# Reading a nanobody interface on a DUF3606 domain

The surface covered by this nanobody ran across helices and loops of a DUF3606 domain-containing protein. It combined a patch of ring-bearing and aliphatic side chains with a helical face rich in charges. Every structure and binding outcome here was computed, and none was measured.

Target sequence: MNWQSITRNWGLTAERLPQRFPHLDSDELRARPRSREELTAEIARRHDLTLQEAERELDDWAFALGAAQKLDRLAG

Starting nanobody: QVQLVESGGGLVQAGGSLRLSCAASRRLFRRSIIAWFRQAPGKEREFVAKIDWKDGSTTYGDSVKGRFTISRDNAEYLVYLQMDSLKPEDTAVYYCAARHRALPYPLDEGYRYWGQGTQVTVSS

Structure prediction before any mutation:
């Protein structure tokens, strides 16, 4: 699932991201949507990760989110 | 670059003791919750114990509580698993694993770094 599809509703994305990335702030995120690259750098900085580590964690989060959305559609 | 290496596995009689060691790179150790998992042939991987490098907090799987002790040496970037009162059902390959302490995960999820494993065999 691509980034644009997962982040179609940025308000919801801003609420969900701090559940995995607790040093992000929902209100700051909601004020301005981020590209994947901007968000990866912000995650890395705030969680003491390298860019590669942050990218992996964000990819895993995005995959899990996409899987959950697909299951919701199939269930109905 | 190898980031986690287990050692100390071997053959031991039931009722005996064994200590496993996990050497981690400095960078990984100092950002991680480090855990031991084990897997016997034909069985699912099982969480054994974890320790947070910074505050030393520990959690144990139910099957090993009271018999196993996880500890750390922050100066040498080592995590130990002391295994006492060993039983044949403790026979498994034991893996050291690490996850980032800053990120919340359920007990047995989020481990991104894994060693090759060390065999522990407990004979009856």
């Amino acid at each position: 699932m691509n980034w644009q599809s997962i982040t179609r509703n940025w308000g919801l994305t801003a609420e969900r991201l701090p559940q995995r990335f607790p040093h992000l702030d929902s209100d700051e995120l909601r004020a301005r949507p981020r590209s994947r690259e901007e968000l990866t750098a912000e995650i890395a900085r705030r969680h003491d990760l390298t860019l590669q580590e942050a990218e992996r964690e964000l990819d895993d989060w995005a995959f899990a989110l996409g899987a959950a959305q697909k299951l919701d559609r199939l269930a109905g | 670059q190898v980031q986690l290496v287990e050692s100390g596995g071997g053959l031991v009689q039931a009722g005996g003791s064994l200590r496993l060691s996990c050497a981690a790179s400095r960078r990984l150790f100092r950002r991680s919750i480090i855990a031991w998992f084990r897997q016997a042939p034909g069985k699912e991987r099982e969480f054994v114990a974890k320790i947070d490098w910074k505050d030393g907090s520990t959690t144990y799987g139910d099957s090993v509580k009271g018999r196993f002790t996880i500890s750390r040496d922050n100066a040498e970037y080592l995590v130990y698993l002391q295994m006492d009162s060993l039983k044949p059902e403790d026979t498994a390959v034991y893996y050291c694993a690490a996850r980032h302490r800053a990120l919340p995960y359920p007990l047995d999820e989020g481990y991104r770094y894994w060693g090759q494993g060390t065999q522990v065999t407990v004979s009856s």

Residues are numbered sequentially along each chain, without an antibody numbering scheme. At the start, the binder's CDR3 lay against target R20, F21, P22, H47 and L49 and reached the acidic E53, E57 and D60, while CDR1 met D48 and E53. Each design made one or more swaps in the current lead, the best sequence so far, and was compared with it.

## CDR1 and the charged helix

The first design, R31Q in CDR1, was predicted to improve binding. Arginine had formed a salt bridge with target E53 and a hydrogen bond to the backbone of D48, whereas glutamine only brushed D48, L49 and E53. These lighter contacts did not explain the gain, but R31Q was carried forward.

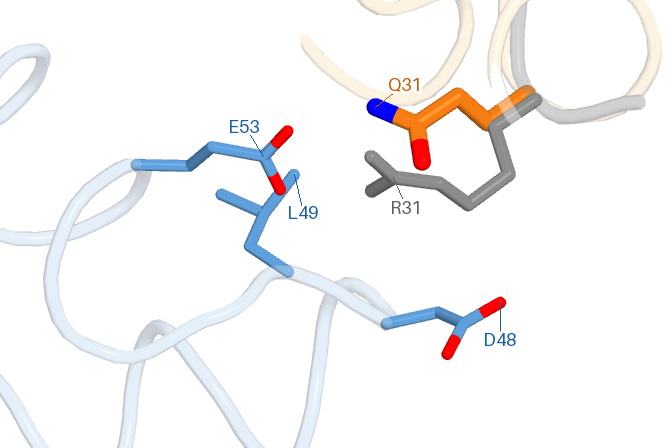
R31Q beside target D48, L49 and E53, with the old side chain gray, the new one orange and target residues blue. Each close-up shows one of several predicted models, with close polar atoms joined by dashes; the text counts only contacts that most of the models share.

Pairing Y105N with R112E in CDR3 put the design far behind in the prediction, with no reliable placement on the target. Binder Y105 had hydrogen-bonded to target R20 and E57, and binder R112 had formed salt bridges with E57 and D60. A shorter side chain at 105 and an acid facing acids at 112 could each have hurt, but their effects could not be separated.

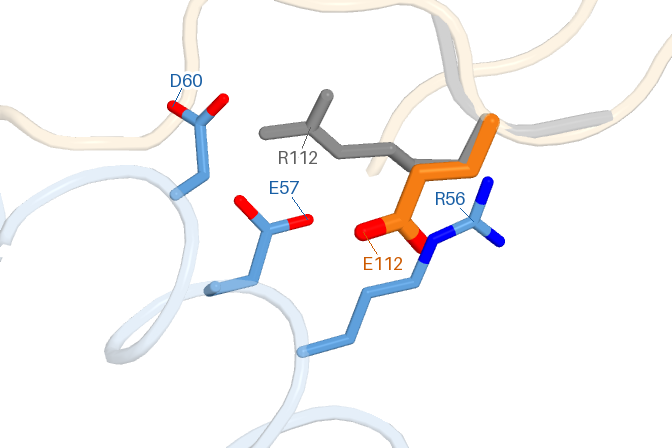
R112E laid onto the earlier pose, with target R56, E57 and D60.

## The tip of CDR3

A102L was inferior by the score. Alanine had only grazed target P22 and H47, and leucine settled against H47. Nearby, binder P104 gained a backbone hydrogen bond to target R20, but Y105 lost its hold on R20 and R112 lost its backbone hydrogen bond to target R56. The added bulk may have shifted the loop in this setting.

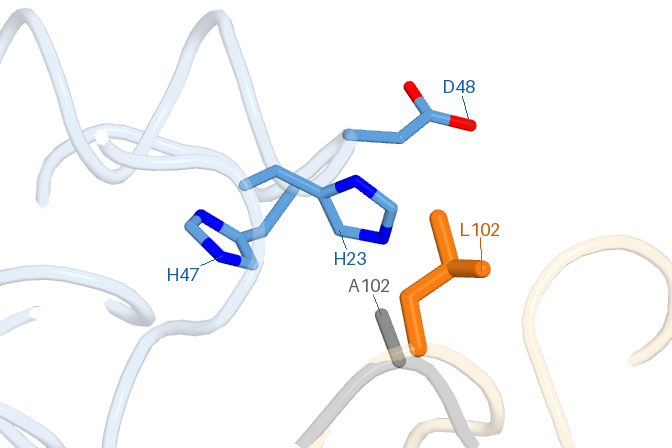
A102L near target H23, H47 and D48.

P104I came out ahead in the prediction and became the current lead. Proline had rested on target R20 and P22. Isoleucine kept those contacts, reached Q19 and hydrogen-bonded to R20 through its main chain, although binder R112 lost its backbone bond to R56. Proline lacks a backbone NH, so replacing it plausibly let the loop pair with the target's backbone.

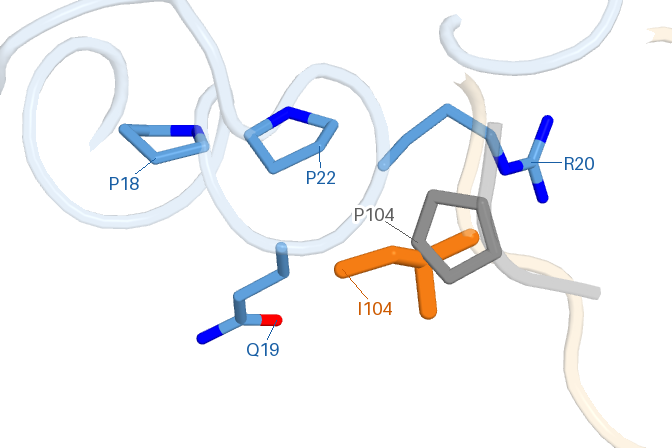
P104I with target P18, Q19, R20 and P22.

A102L, repeated with I104 present, left predicted binding essentially unchanged. Alanine already lay against target H47 here, and leucine simply did the same. The cost of this swap thus depended on its surroundings, and A102 stayed.

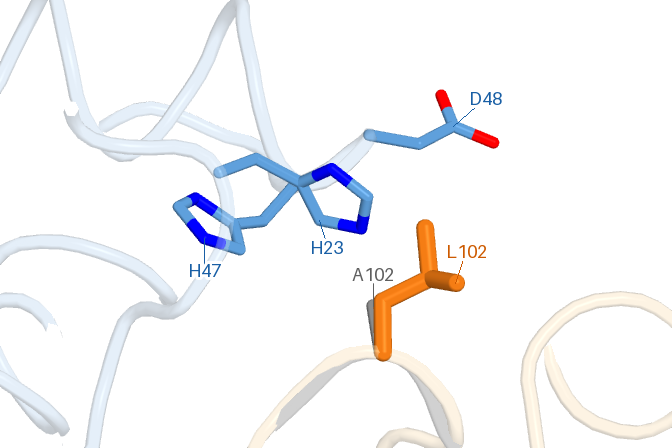
A102L in the I104 background, with target H23, H47 and D48.

Combining H100P with A102L was predicted to impair binding severely, and no dependable pose emerged. In the current lead, binder H100 lay against target L49, E53 and E57, with A102 against H47. Since A102L alone had been neutral, the trouble presumably came from proline in this particular loop sequence, or from the pairing.

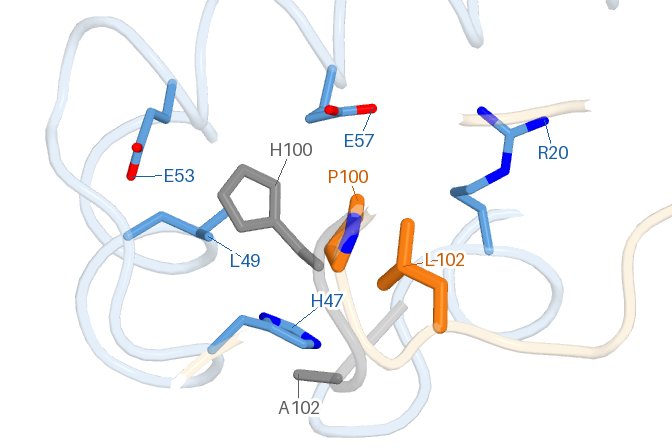
A102L and H100P laid onto the earlier pose, with target R20, H47, L49, E53 and E57.

I104V was about level by the score, so isoleucine remained. Valine lost the contact with target Q19 but kept the packing on R20 and P22 and the backbone bonding to R20. This suggested that the main chain at 104 mattered more than the side chain's reach.

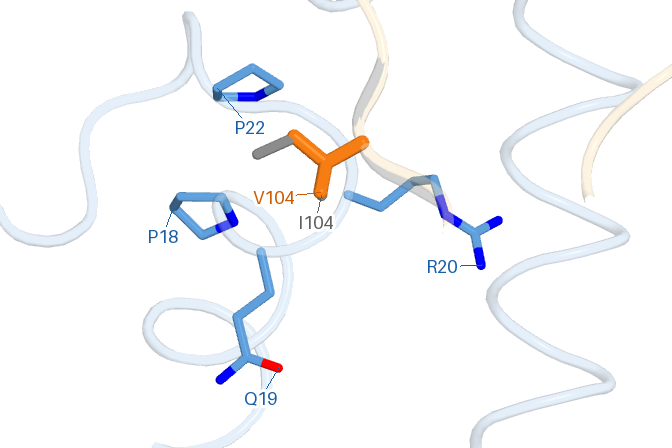
I104V with target P18, Q19, R20 and P22.

## Around target E53, E57 and H47

R27W in CDR1, together with Y105D, fell far behind in the prediction and could not be placed with confidence. Binder R27 had formed a salt bridge with target E53, which tryptophan could not replace. Y105 had leaned on target R20 and hydrogen-bonded to E57, whose charge would tend to repel aspartate. Either change could have been responsible.

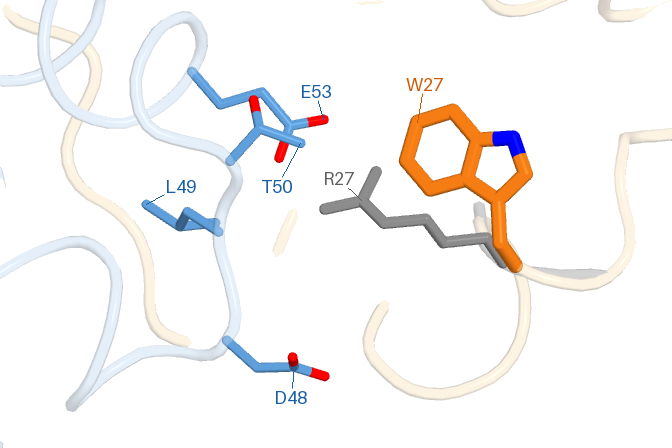
R27W laid onto the earlier pose, with target D48, L49, T50 and E53.

The design with H100R and A102N was markedly inferior by the score. Arginine kept histidine's contact with target L49 and formed a salt bridge with E53, but no longer packed on E57. Asparagine traded alanine's packing on H47 for a hydrogen bond to that residue's backbone. The new polar bonds may not have repaid the cost of shedding water, though neither swap was tested alone.

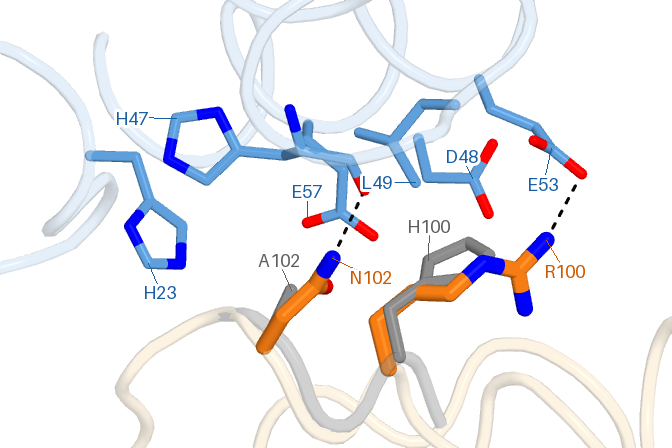
H100R and A102N with target H23, H47, D48, L49, E53 and E57.

L103Y was predicted to impair binding greatly, leaving no trustworthy pose. Leucine had nestled among target F21, H47 and E57. That niche probably suited a compact nonpolar group and had little room for a rigid ring tipped with a hydroxyl.

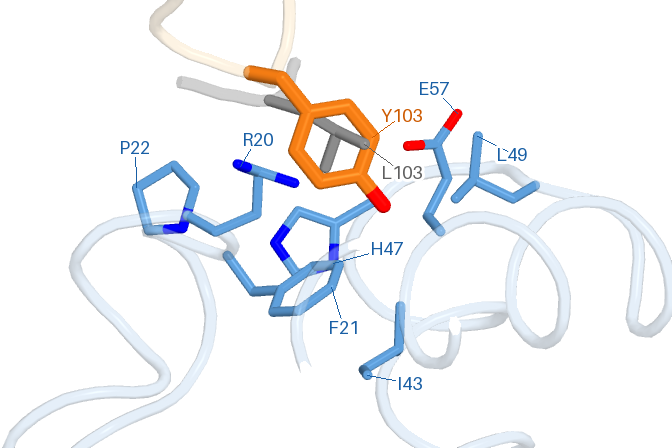
L103Y laid onto the earlier pose, with target R20, F21, P22, I43, H47, L49 and E57.

## The acidic pair E57 and D60

R112Y came out behind in the prediction. Arginine had formed salt bridges with target E57 and D60, despite lying near the like charges of R20 and R56. Tyrosine still packed on R56, E57 and D60 and hydrogen-bonded to D60, but these contacts apparently could not stand in for the positive charge.

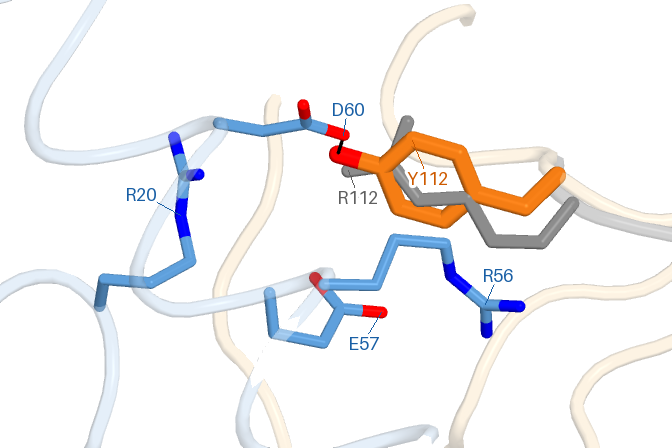
R112Y with target R20, R56, E57 and D60.

R112A was also inferior by the score. Alanine gave up the salt bridges and scarcely reached target R56 and E57. With both a large and a small neutral residue losing ground, attraction to the acids seemed to outweigh repulsion from the target's arginines.

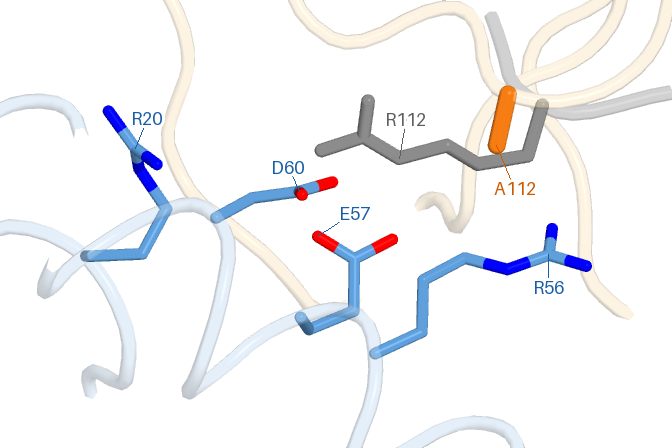
R112A with target R20, R56, E57 and D60.

## Along the CDR3 loop

I104R made no appreciable difference to predicted binding and was not kept. Arginine retained the backbone bonding to target R20 and the contact with P22, but lost isoleucine's packing on Q19 and R20. Packing on target E57 passed from binder R112 to Y105. That such different side chains served equally well again pointed to the backbone.

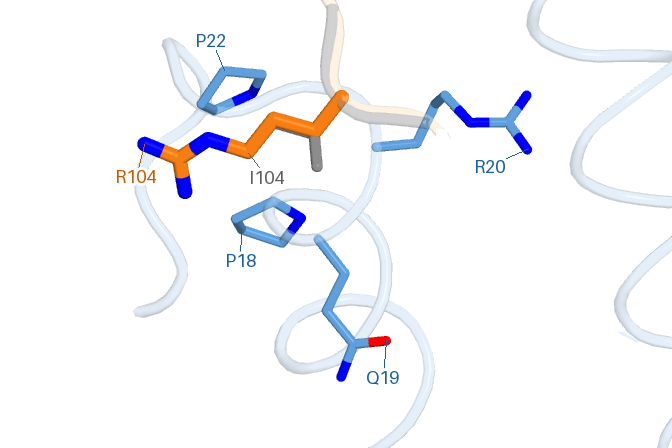
I104R with target P18, Q19, R20 and P22.

A102K combined with R112Y was predicted to impair binding. Lysine extended alanine's contact with target H47 to H23 and D48, forming a salt bridge with D48. Tyrosine lost arginine's salt bridges and lay only against R56, while binder I104 stopped packing on R20. R112Y alone had already been unfavorable, and the new charge pair did not rescue it.

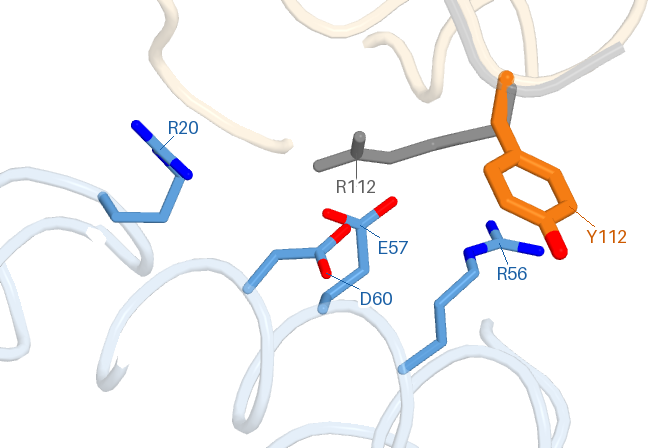
R112Y with target R20, R56, E57 and D60.

With L103E, the design dropped far behind in the prediction and had no convincing pose. A carboxylate replaced the leucine that had fitted against target F21, H47 and E57. Burying a negative charge beside E57 was probably costly, which, together with the tyrosine result, suggested a need for a moderately sized nonpolar residue.

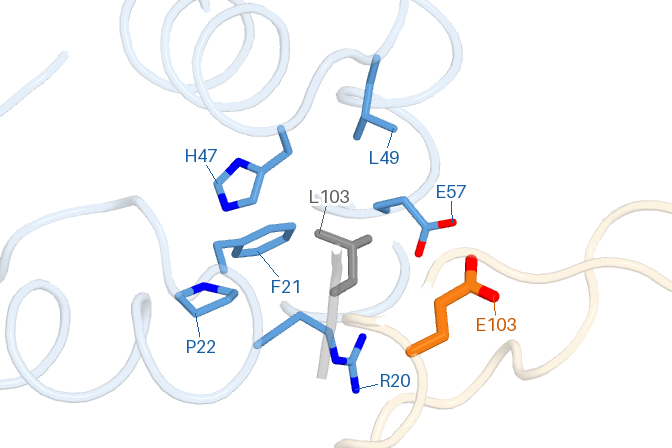
L103E laid onto the earlier pose, with target R20, F21, P22, H47, L49 and E57.

H100P paired with L107D was superior by the score, and both swaps were adopted. Proline kept only the L49 contact from histidine's packing on target L49, E53 and E57. Neither leucine nor aspartate at 107 touched the target steadily. Binder Q31 exchanged its hydrogen bond to the D48 backbone for one to E53 and packed on L49. L103 gained contact with R20, while I104 stopped packing on R20 and R112 on E57.

These shifts suggested a slight reseating of the loops. Neither swap could be credited alone, and proline's very different outcome alongside A102L showed how much context mattered.

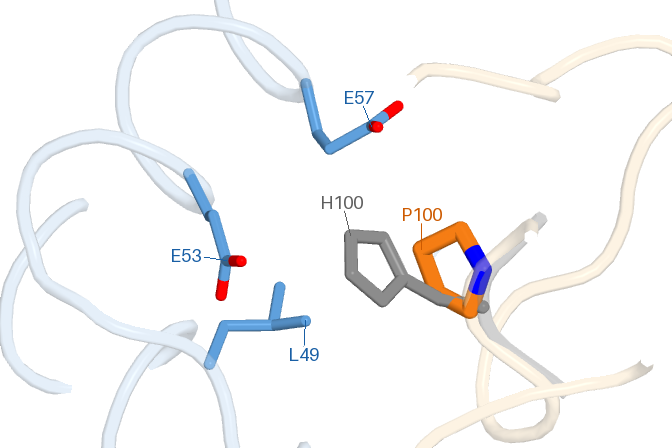
H100P with target L49, E53 and E57.

## The whole interface

The best design carried R31Q, H100P, P104I and L107D. It came out far ahead of the starting nanobody in the prediction, with a confidently modelled interface.

Final nanobody: QVQLVESGGGLVQAGGSLRLSCAASRRLFRQSIIAWFRQAPGKEREFVAKIDWKDGSTTYGDSVKGRFTISRDNAEYLVYLQMDSLKPEDTAVYYCAARPRALIYPDDEGYRYWGQGTQVTVSS

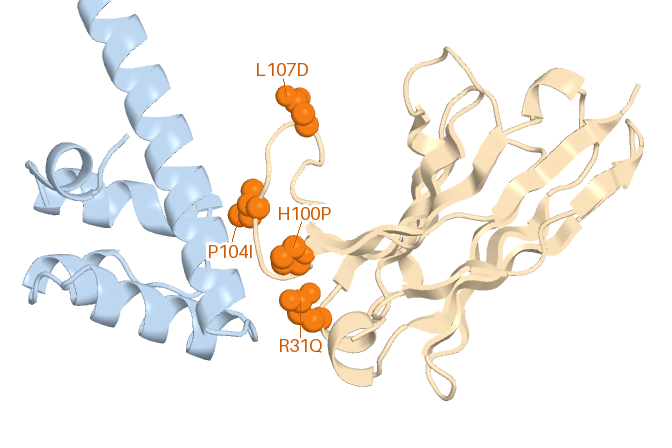
The final complex, with the target pale blue, the binder pale orange and side chains that differ from the start as orange spheres.

The predictions favored leucine at binder position 103, seated among target R20, F21, H47, L49 and E57. At 104 they favored a backbone able to bond with R20, with isoleucine, valine and arginine serving similarly. At 112 they favored arginine's positive charge facing E57 and D60.

Around this core, glutamine was preferred to arginine at 31, alanine sufficed at 102, and proline at 100 was favored in the company of D107. Binder Y105 bonded to target E57, and R27 and Y113 to E53, although none of these was tested alone.

The predictions argued against tyrosine or glutamate at 103, proline at 104 and removing the charge at 112. They also discouraged adding salt bridges for their own sake, since the designs that gained one at 100 or 102 still fell behind.